Target, a bacterial DNA-binding protein: MDEPKMLDCLNKIRQVLKGMITREQVSDWAEIYVSSDDPEIDDDQVWDMLILLSGIDLKDSPHSYLHCADDLNDWIEKYQ

Starting binder: MTEEEFRELYRRVFIAFIDIKGDALKEASKAGFSEEEPKAIAAGIRNALIGVLEFLRYLHDEEQKQ

Predicted complex (target, then binder):
Amino acid sequence: MDEPKMLDCLNKIRQVLKGMITREQVSDWAEIYVSSDDPEIDDDQVWDMLILLSGIDLKDSPHSYLHCADDLNDWIEKYQ
Amino acid sequence: MTEEEFRELYRRVFIAFIDIKGDALKEASKAGFSEEEPKAIAAGIRNALIGVLEFLRYLHDEEQKQ
């Protein structure tokens, strides 16, 4: 329903870091917007963040996520 | 190649694919594709990235055996 803002995206990352939601849940959430047939994302930085978040759950091995906590904090610092 | 260097290569490959995904979805919107086409494009790019990352992991693991 509501178009996400940058704060919404950053808060999703923070919730992952706190263990409140999974990376897979954030990826699924972001995918709703970026693969929509009528995306209403006017802010290019929010668009870029959503695309980035769509890959937050990728793994570099069966037991390890590609992006560590430091990587996620870097994403927050870059866009806040 | 150290494990740390390999992870950095992984991250660079990830960023390249994320850029491709963003561009492809913008082009799909401009072309008037709707509903299933954007989802198929996103899924295809994600599956391709996973395949490339798995292959790179395989090559790295083979290198470490030597």
């Amino acid at each position: 329903m509501d178009e996400p803002k940058m704060l919404d995206c950053l808060n999703k990352i923070r919730q992952v870091l706190k263990g409140m939601i999974t990376r897979e849940q954030v990826s699924d959430w972001a995918e709703i917007y970026v693969s929509s047939d009528d995306p209403e994302i006017d802010d290019d930085q929010v668009w870029d963040m959503l695309i980035l978040l769509s890959g937050i759950d990728l793994k570099d091995s069966p037991h390890s996520y590609l992006h560590c906590a430091d990587d996620l904090n870097d994403w927050i610092e870059k866009y806040q | 190649m150290t494990e740390e260097e390999f992870r950095e290569l992984y991250r660079r490959v990830f960023i390249a694919f994320i850029d491709i995904k963003g561009d492809a979805l913008k082009e799909a919107s401009k072309a008037g594709f709707s509903e299933e086409e954007p989802k198929a494009i996103a899924a295809g790019i994600r599956n391709a990235l996973i395949g490339v990352l798995e292959f790179l992991r395989y090559l790295h693991d083979e290198e470490q055996k030597q």

Every structure and binding outcome described here is a computational prediction, not a measurement.

## Candidate 1: F14L+R46W

The starting binder is the current lead. Its Phe14, on helix 1, nestles among target Leu52, Gly55, Leu58, Leu66 and His67. Its Arg46, on helix 2, forms a salt bridge with target Asp57 and a hydrogen bond to the Ser54 backbone. Once F14L+R46W is made, the binder is predicted to grip far more loosely.

No reliable complex emerges. A smaller hydrophobic side chain and a lost charge pair could both contribute, but this candidate cannot separate them.

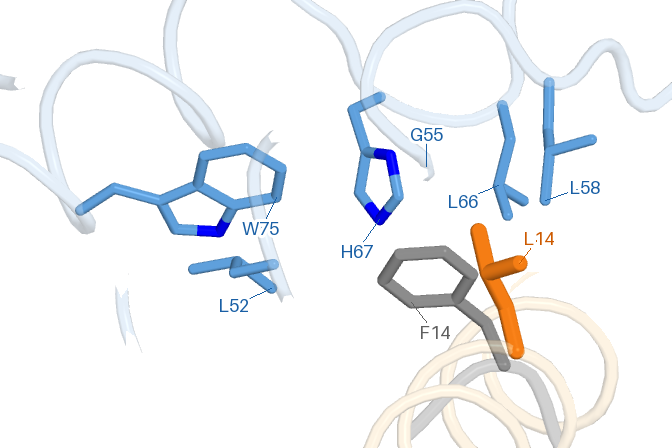
F14L is overlaid on the earlier design's pose, with the old side chain gray, the new one orange, and target Leu52, Gly55, Leu58, Leu66, His67 and Trp75 blue. The close-ups each come from a single predicted structure, whose polar contacts are dashed; the discussion ignores those that don't recur across predictions.

## Candidate 2: R7M

Binder Arg7, early in helix 1, pairs with Asp60 in a target loop. If R7M is introduced, binding is expected to weaken.

The binder's placement becomes uncertain. Losing the salt bridge may contribute, although this does not establish that the position needs a charge.

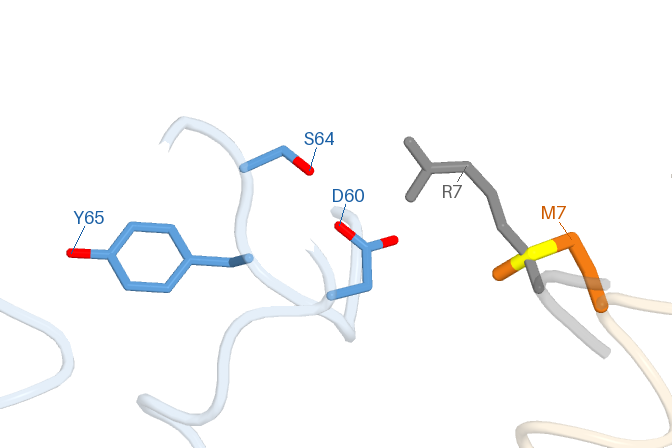
R7M is shown with target Asp60, Ser64 and Tyr65.

## Candidate 3: I50T

Binder Ile50, on helix 2, rests against target Leu58. The predicted binding verdict on I50T is steady, and the current lead stays.

Thr50 only grazes Leu58, and the binder loses its Arg7 salt bridge and Arg46 hydrogen bond. New contacts may compensate: binder Phe14, Arg46 and Leu53 now meet target Trp75, Leu58 and Leu66, respectively.

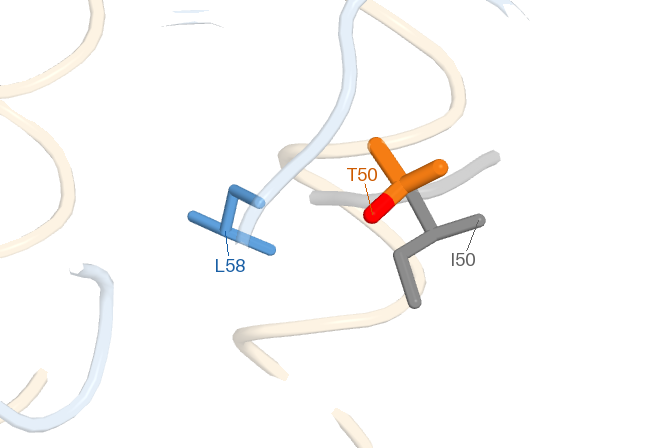
I50T is shown with target Leu58.

## Candidate 4: R11S

Binder Arg11, on helix 1, forms a salt bridge with Asp71 on a target helix. Once R11S is made, the modelled grip is much looser than the current lead's.

The prediction settles on no dependable arrangement. Serine is short and neutral, so it probably cannot replace arginine's reach to the carboxylate.

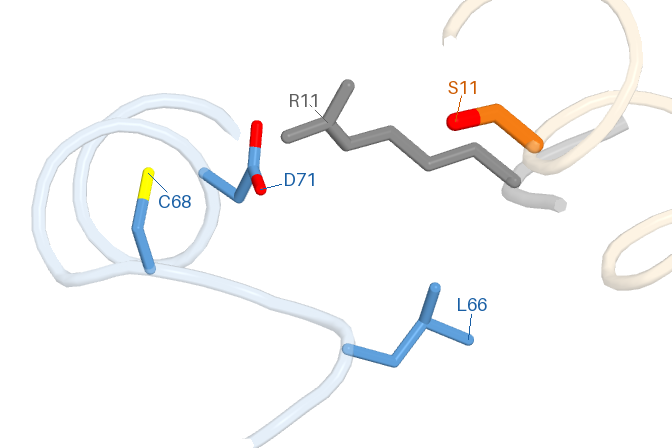
R11S is shown with target Leu66, Cys68 and Asp71.

## Candidate 5: P38R

Binder Pro38, near the start of helix 2, touches target Ser35. If P38R is introduced, binding is predicted to improve greatly, and this candidate becomes the current lead.

Arg38 forms a salt bridge with target Asp37. Binder Glu35 also gains a hydrogen bond to target Ser36, and binder Ile18 reaches target Leu52. The positive charge likely suits this acidic loop and may offset repulsion between Glu35 and Asp37.

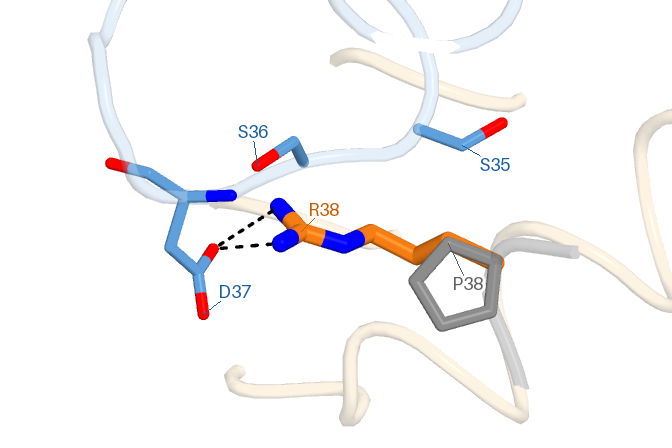
P38R is shown with target Ser35, Ser36 and Asp37.

## Candidate 6: K21Y

Binder Lys21, on helix 1, pairs with target Glu31, hydrogen-bonds to Ser54 and lies against Ile51. For K21Y, the computed binding verdict is far worse.

The binder can no longer be placed with confidence. A bulky, neutral ring presumably fits poorly where a flexible lysine serves charged, polar and hydrophobic partners at once.

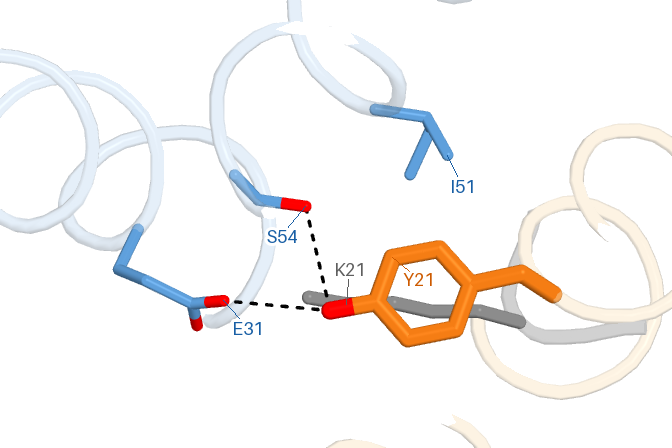
K21Y is shown with target Glu31, Ile51 and Ser54.

## Candidate 7: R46I

In the current lead, binder Arg46 touches target Leu58 as well as Asp57 and the Ser54 backbone. Once R46I is made, the binder is expected to hold the target far more loosely.

No trustworthy geometry results. Isoleucine might suit Leu58, but it offers neither a charge nor a side-chain hydrogen bond, which suggests that arginine's polar end matters here.

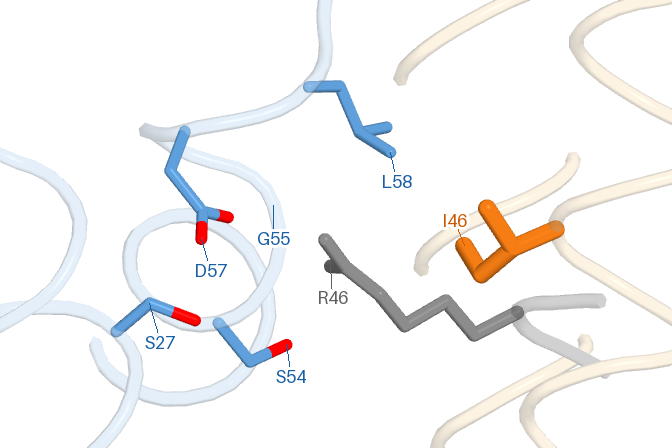
R46I is shown with target Ser27, Ser54, Gly55, Asp57 and Leu58.

## Candidate 8: F14L

Binder Phe14 now contacts target Trp75 along with Leu52, Gly55, Leu58, Leu66 and His67. If F14L is introduced alone, predicted binding weakens sharply.

The bound arrangement is unresolved, even with binder Arg46 intact. Hydrophobicity alone seems insufficient, probably because leucine cannot fill the space that the broad aromatic ring occupies.

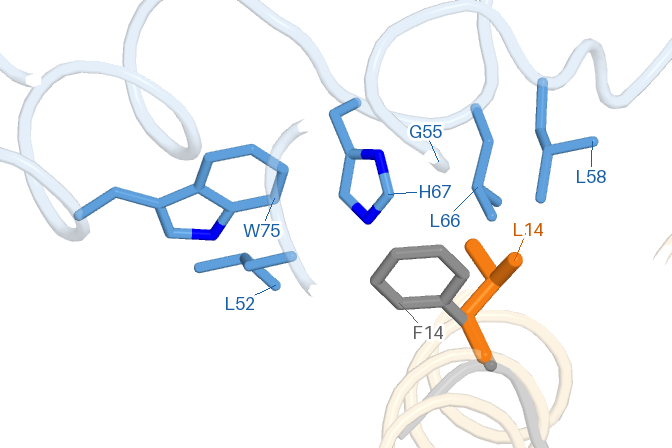
F14L is overlaid on the earlier design's pose, with target Leu52, Gly55, Leu58, Leu66, His67 and Trp75.

## Candidate 9: S29R

Binder Ser29, late in helix 1, makes no consistent contact with the target. The modelled verdict on S29R is improved binding, and the substitution joins P38R in the current lead.

Arg29 forms salt bridges with target Asp37 and Glu40 and hydrogen-bonds to the Ser36 and Asp37 backbone. Binder Lys26 gains a hydrogen bond to the backbone of target Ile41, while binder Glu35 loses its bond to Ser36. Arginine apparently spans a gap to the acidic loop that serine cannot cross.

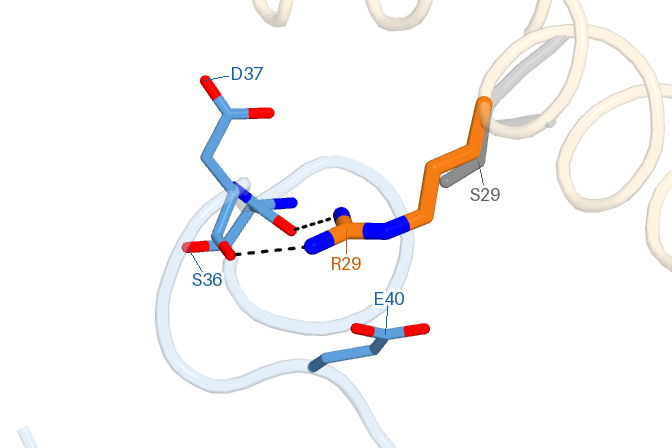
S29R is shown with target Ser36, Asp37 and Glu40.

## Candidate 10: K21R

Binder Lys21 still engages target Glu31, Ile51 and Ser54. Once K21R is made, the predicted grip is far looser than the current lead's.

Arg21 keeps the salt bridge and hydrogen bond but leaves Ile51. Binder Lys26 trades target Ile41 for a salt bridge with Asp44, and binder Arg29 loses some contact with target Asp37. The larger charged group may shift helix 1, although these changes only partly explain so large a drop.

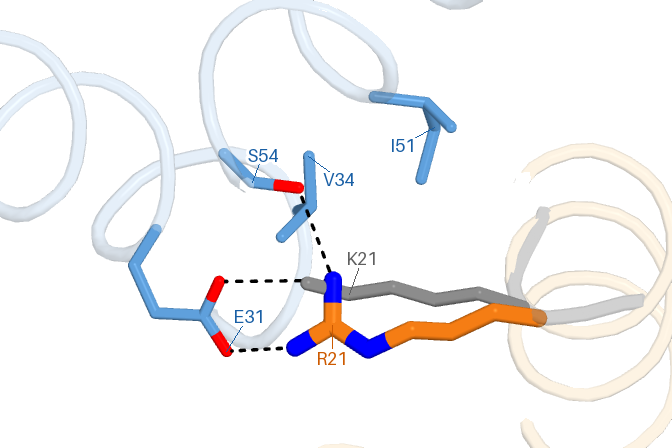
K21R is shown with target Glu31, Val34, Ile51 and Ser54.

## Candidate 11: F14N

Binder Phe14 occupies the largely hydrophobic patch around target Leu52, Leu58, Leu66 and Trp75. If F14N is introduced, binding is expected to weaken greatly.

Asn14 reaches only target Leu66 and His67, and the contacts of binder Lys26 and Arg29 shift as they do with K21R. Like leucine, asparagine is probably too small, and its polar amide is a poor match for these surroundings.

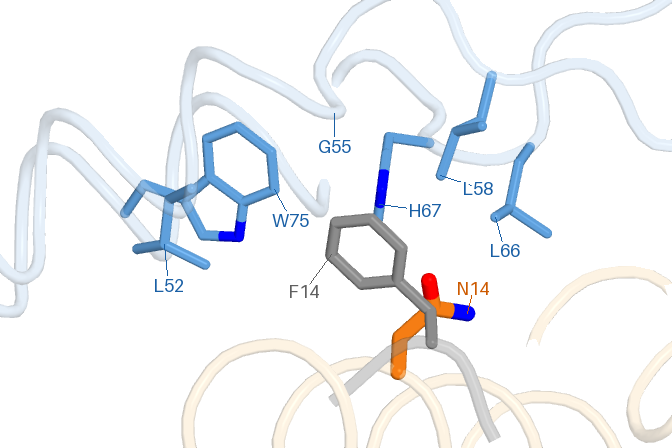
F14N is shown with target Leu52, Gly55, Leu58, Leu66, His67 and Trp75.

## Candidate 12: R38N

Binder Arg38 pairs with target Asp37 and hydrogen-bonds to the Ser35 backbone. The predicted verdict on R38N is weaker binding.

Asn38 keeps the backbone bond but loses the salt bridge. Binder Lys26 and Arg29 also give up some contacts, although Arg29 newly touches target Pro39. Since arginine outperforms both proline and asparagine, charge is its likely advantage.

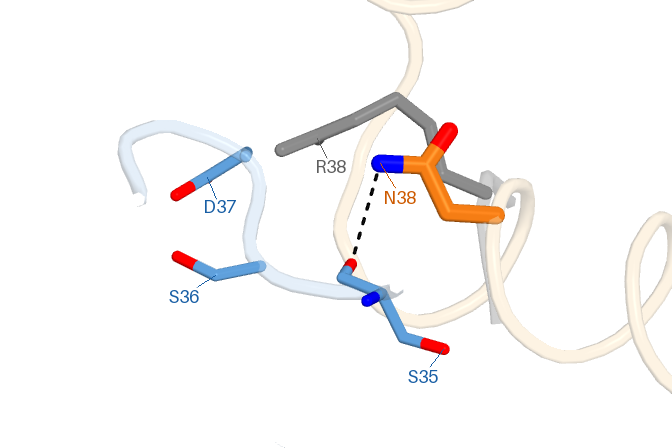
R38N is shown with target Ser35, Ser36 and Asp37.

## Candidate 13: Y10L+I18M

On binder helix 1, Tyr10 lies against target Asp60 and Leu66, and Ile18 against target Ile51 and Leu52. Once Y10L+I18M is made, the binder is predicted to grip more tightly, and both substitutions enter the current lead.

Leu10 and Met18 keep the same partners. Binder Arg11 now touches target His67, and binder Arg57 gains a salt bridge with Asp60. The new side chains may let the helices seat better, but neither can be credited separately.

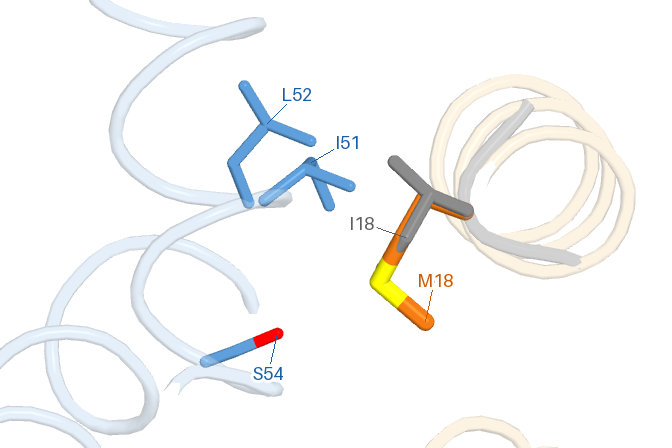
I18M is shown with target Ile51, Leu52 and Ser54.

## Candidate 14: E35Q

Binder Glu35, on helix 2, touches target Ser36 and hydrogen-bonds to the Asp37 backbone, close to that residue's negative charge. If E35Q is introduced, computed binding stays about the same, so the substitution is not kept.

Gln35 retains the backbone bond and rests against target Ser35 and Asp37. Removing the like charge may matter little because binder Arg29 and Arg38 already balance it.

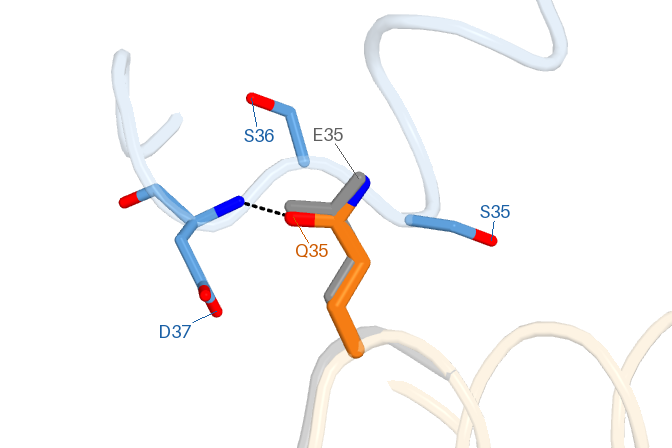
E35Q is shown with target Ser35, Ser36 and Asp37.

## Candidate 15: R7L+A42L

Binder Arg7 pairs with target Asp60 and hydrogen-bonds to the Leu66 backbone, while binder Ala42, on helix 2, only brushes target Glu31 and Ser35. The modelled binding verdict on R7L+A42L is steady, leaving the current lead unchanged.

Leu7 touches Asp60, and Leu42 meets target Glu31 and Val34. However, binder Lys21 loses its salt bridge, and binder Lys39 and Arg46 lose contact with target Ser35 and Leu58, respectively. Gains and losses may cancel, but the individual effects are unknown.

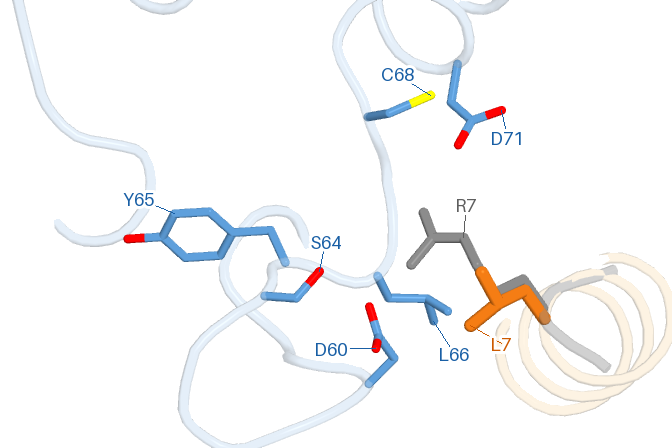
R7L is shown with target Asp60, Ser64, Tyr65, Leu66, Cys68 and Asp71.

## Candidate 16: L25M

Binder Leu25, on helix 1, sits against target Val34 and Trp47. Once L25M is made, the binder is expected to grip about as tightly as the current lead, which is retained.

Met25 keeps both partners and adds target Ser35. This patch appears to accept either hydrophobic side chain.

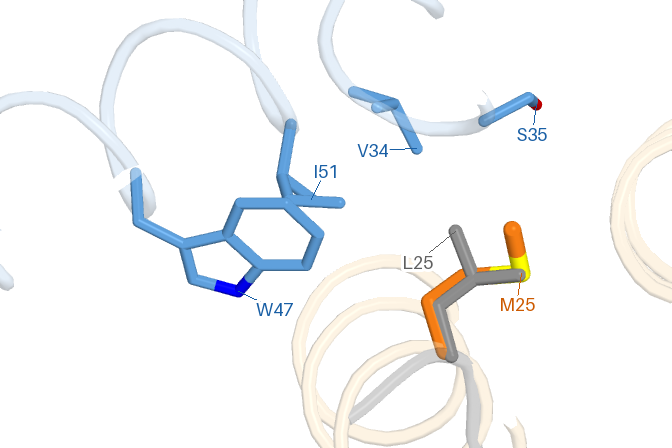
L25M is shown with target Val34, Ser35, Trp47 and Ile51.

## The resulting design

Candidate 13, carrying Y10L+I18M+S29R+P38R, ranks best overall and is predicted to bind far better than the starting binder, with a confidently modelled interface.

Its sequence: MTEEEFRELLRRVFIAFMDIKGDALKEARKAGFSEEERKAIAAGIRNALIGVLEFLRYLHDEEQKQ

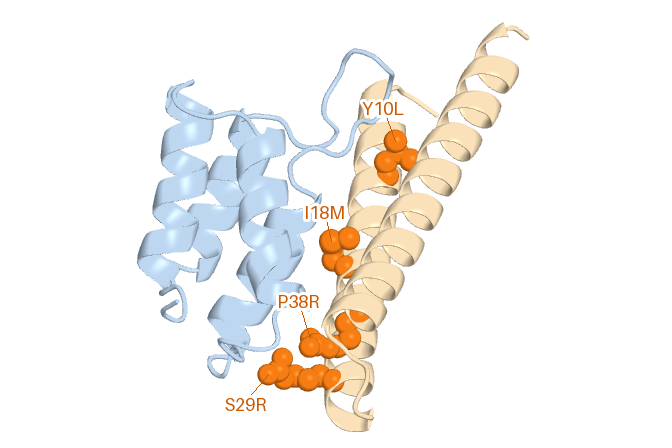
The whole final complex shows the target in pale blue, the binder in pale orange, and the side chains that differ from the start as orange spheres.

## What this target wants from a binder

The predictions favor a hydrophobic center built on the binder's aromatic Phe14. Nonpolar side chains at binder positions 10, 18, 25, 49 and 50 extend it, with some latitude at 25 and 50.

Around this center, they favor long, positive side chains facing the target's acids: binder Arg11 to Asp71, Lys21 to Glu31, Arg46 to Asp57, and Arg29 and Arg38 to the loop bearing Asp37 and Glu40. Binder Arg7 and Arg57 both pair with target Asp60, although the evidence that Arg7 is needed is mixed.

The predictions argue against shrinking binder Phe14, removing the charge at 11, 38 or 46, or replacing Lys21 with a bulkier residue, even a positively charged one.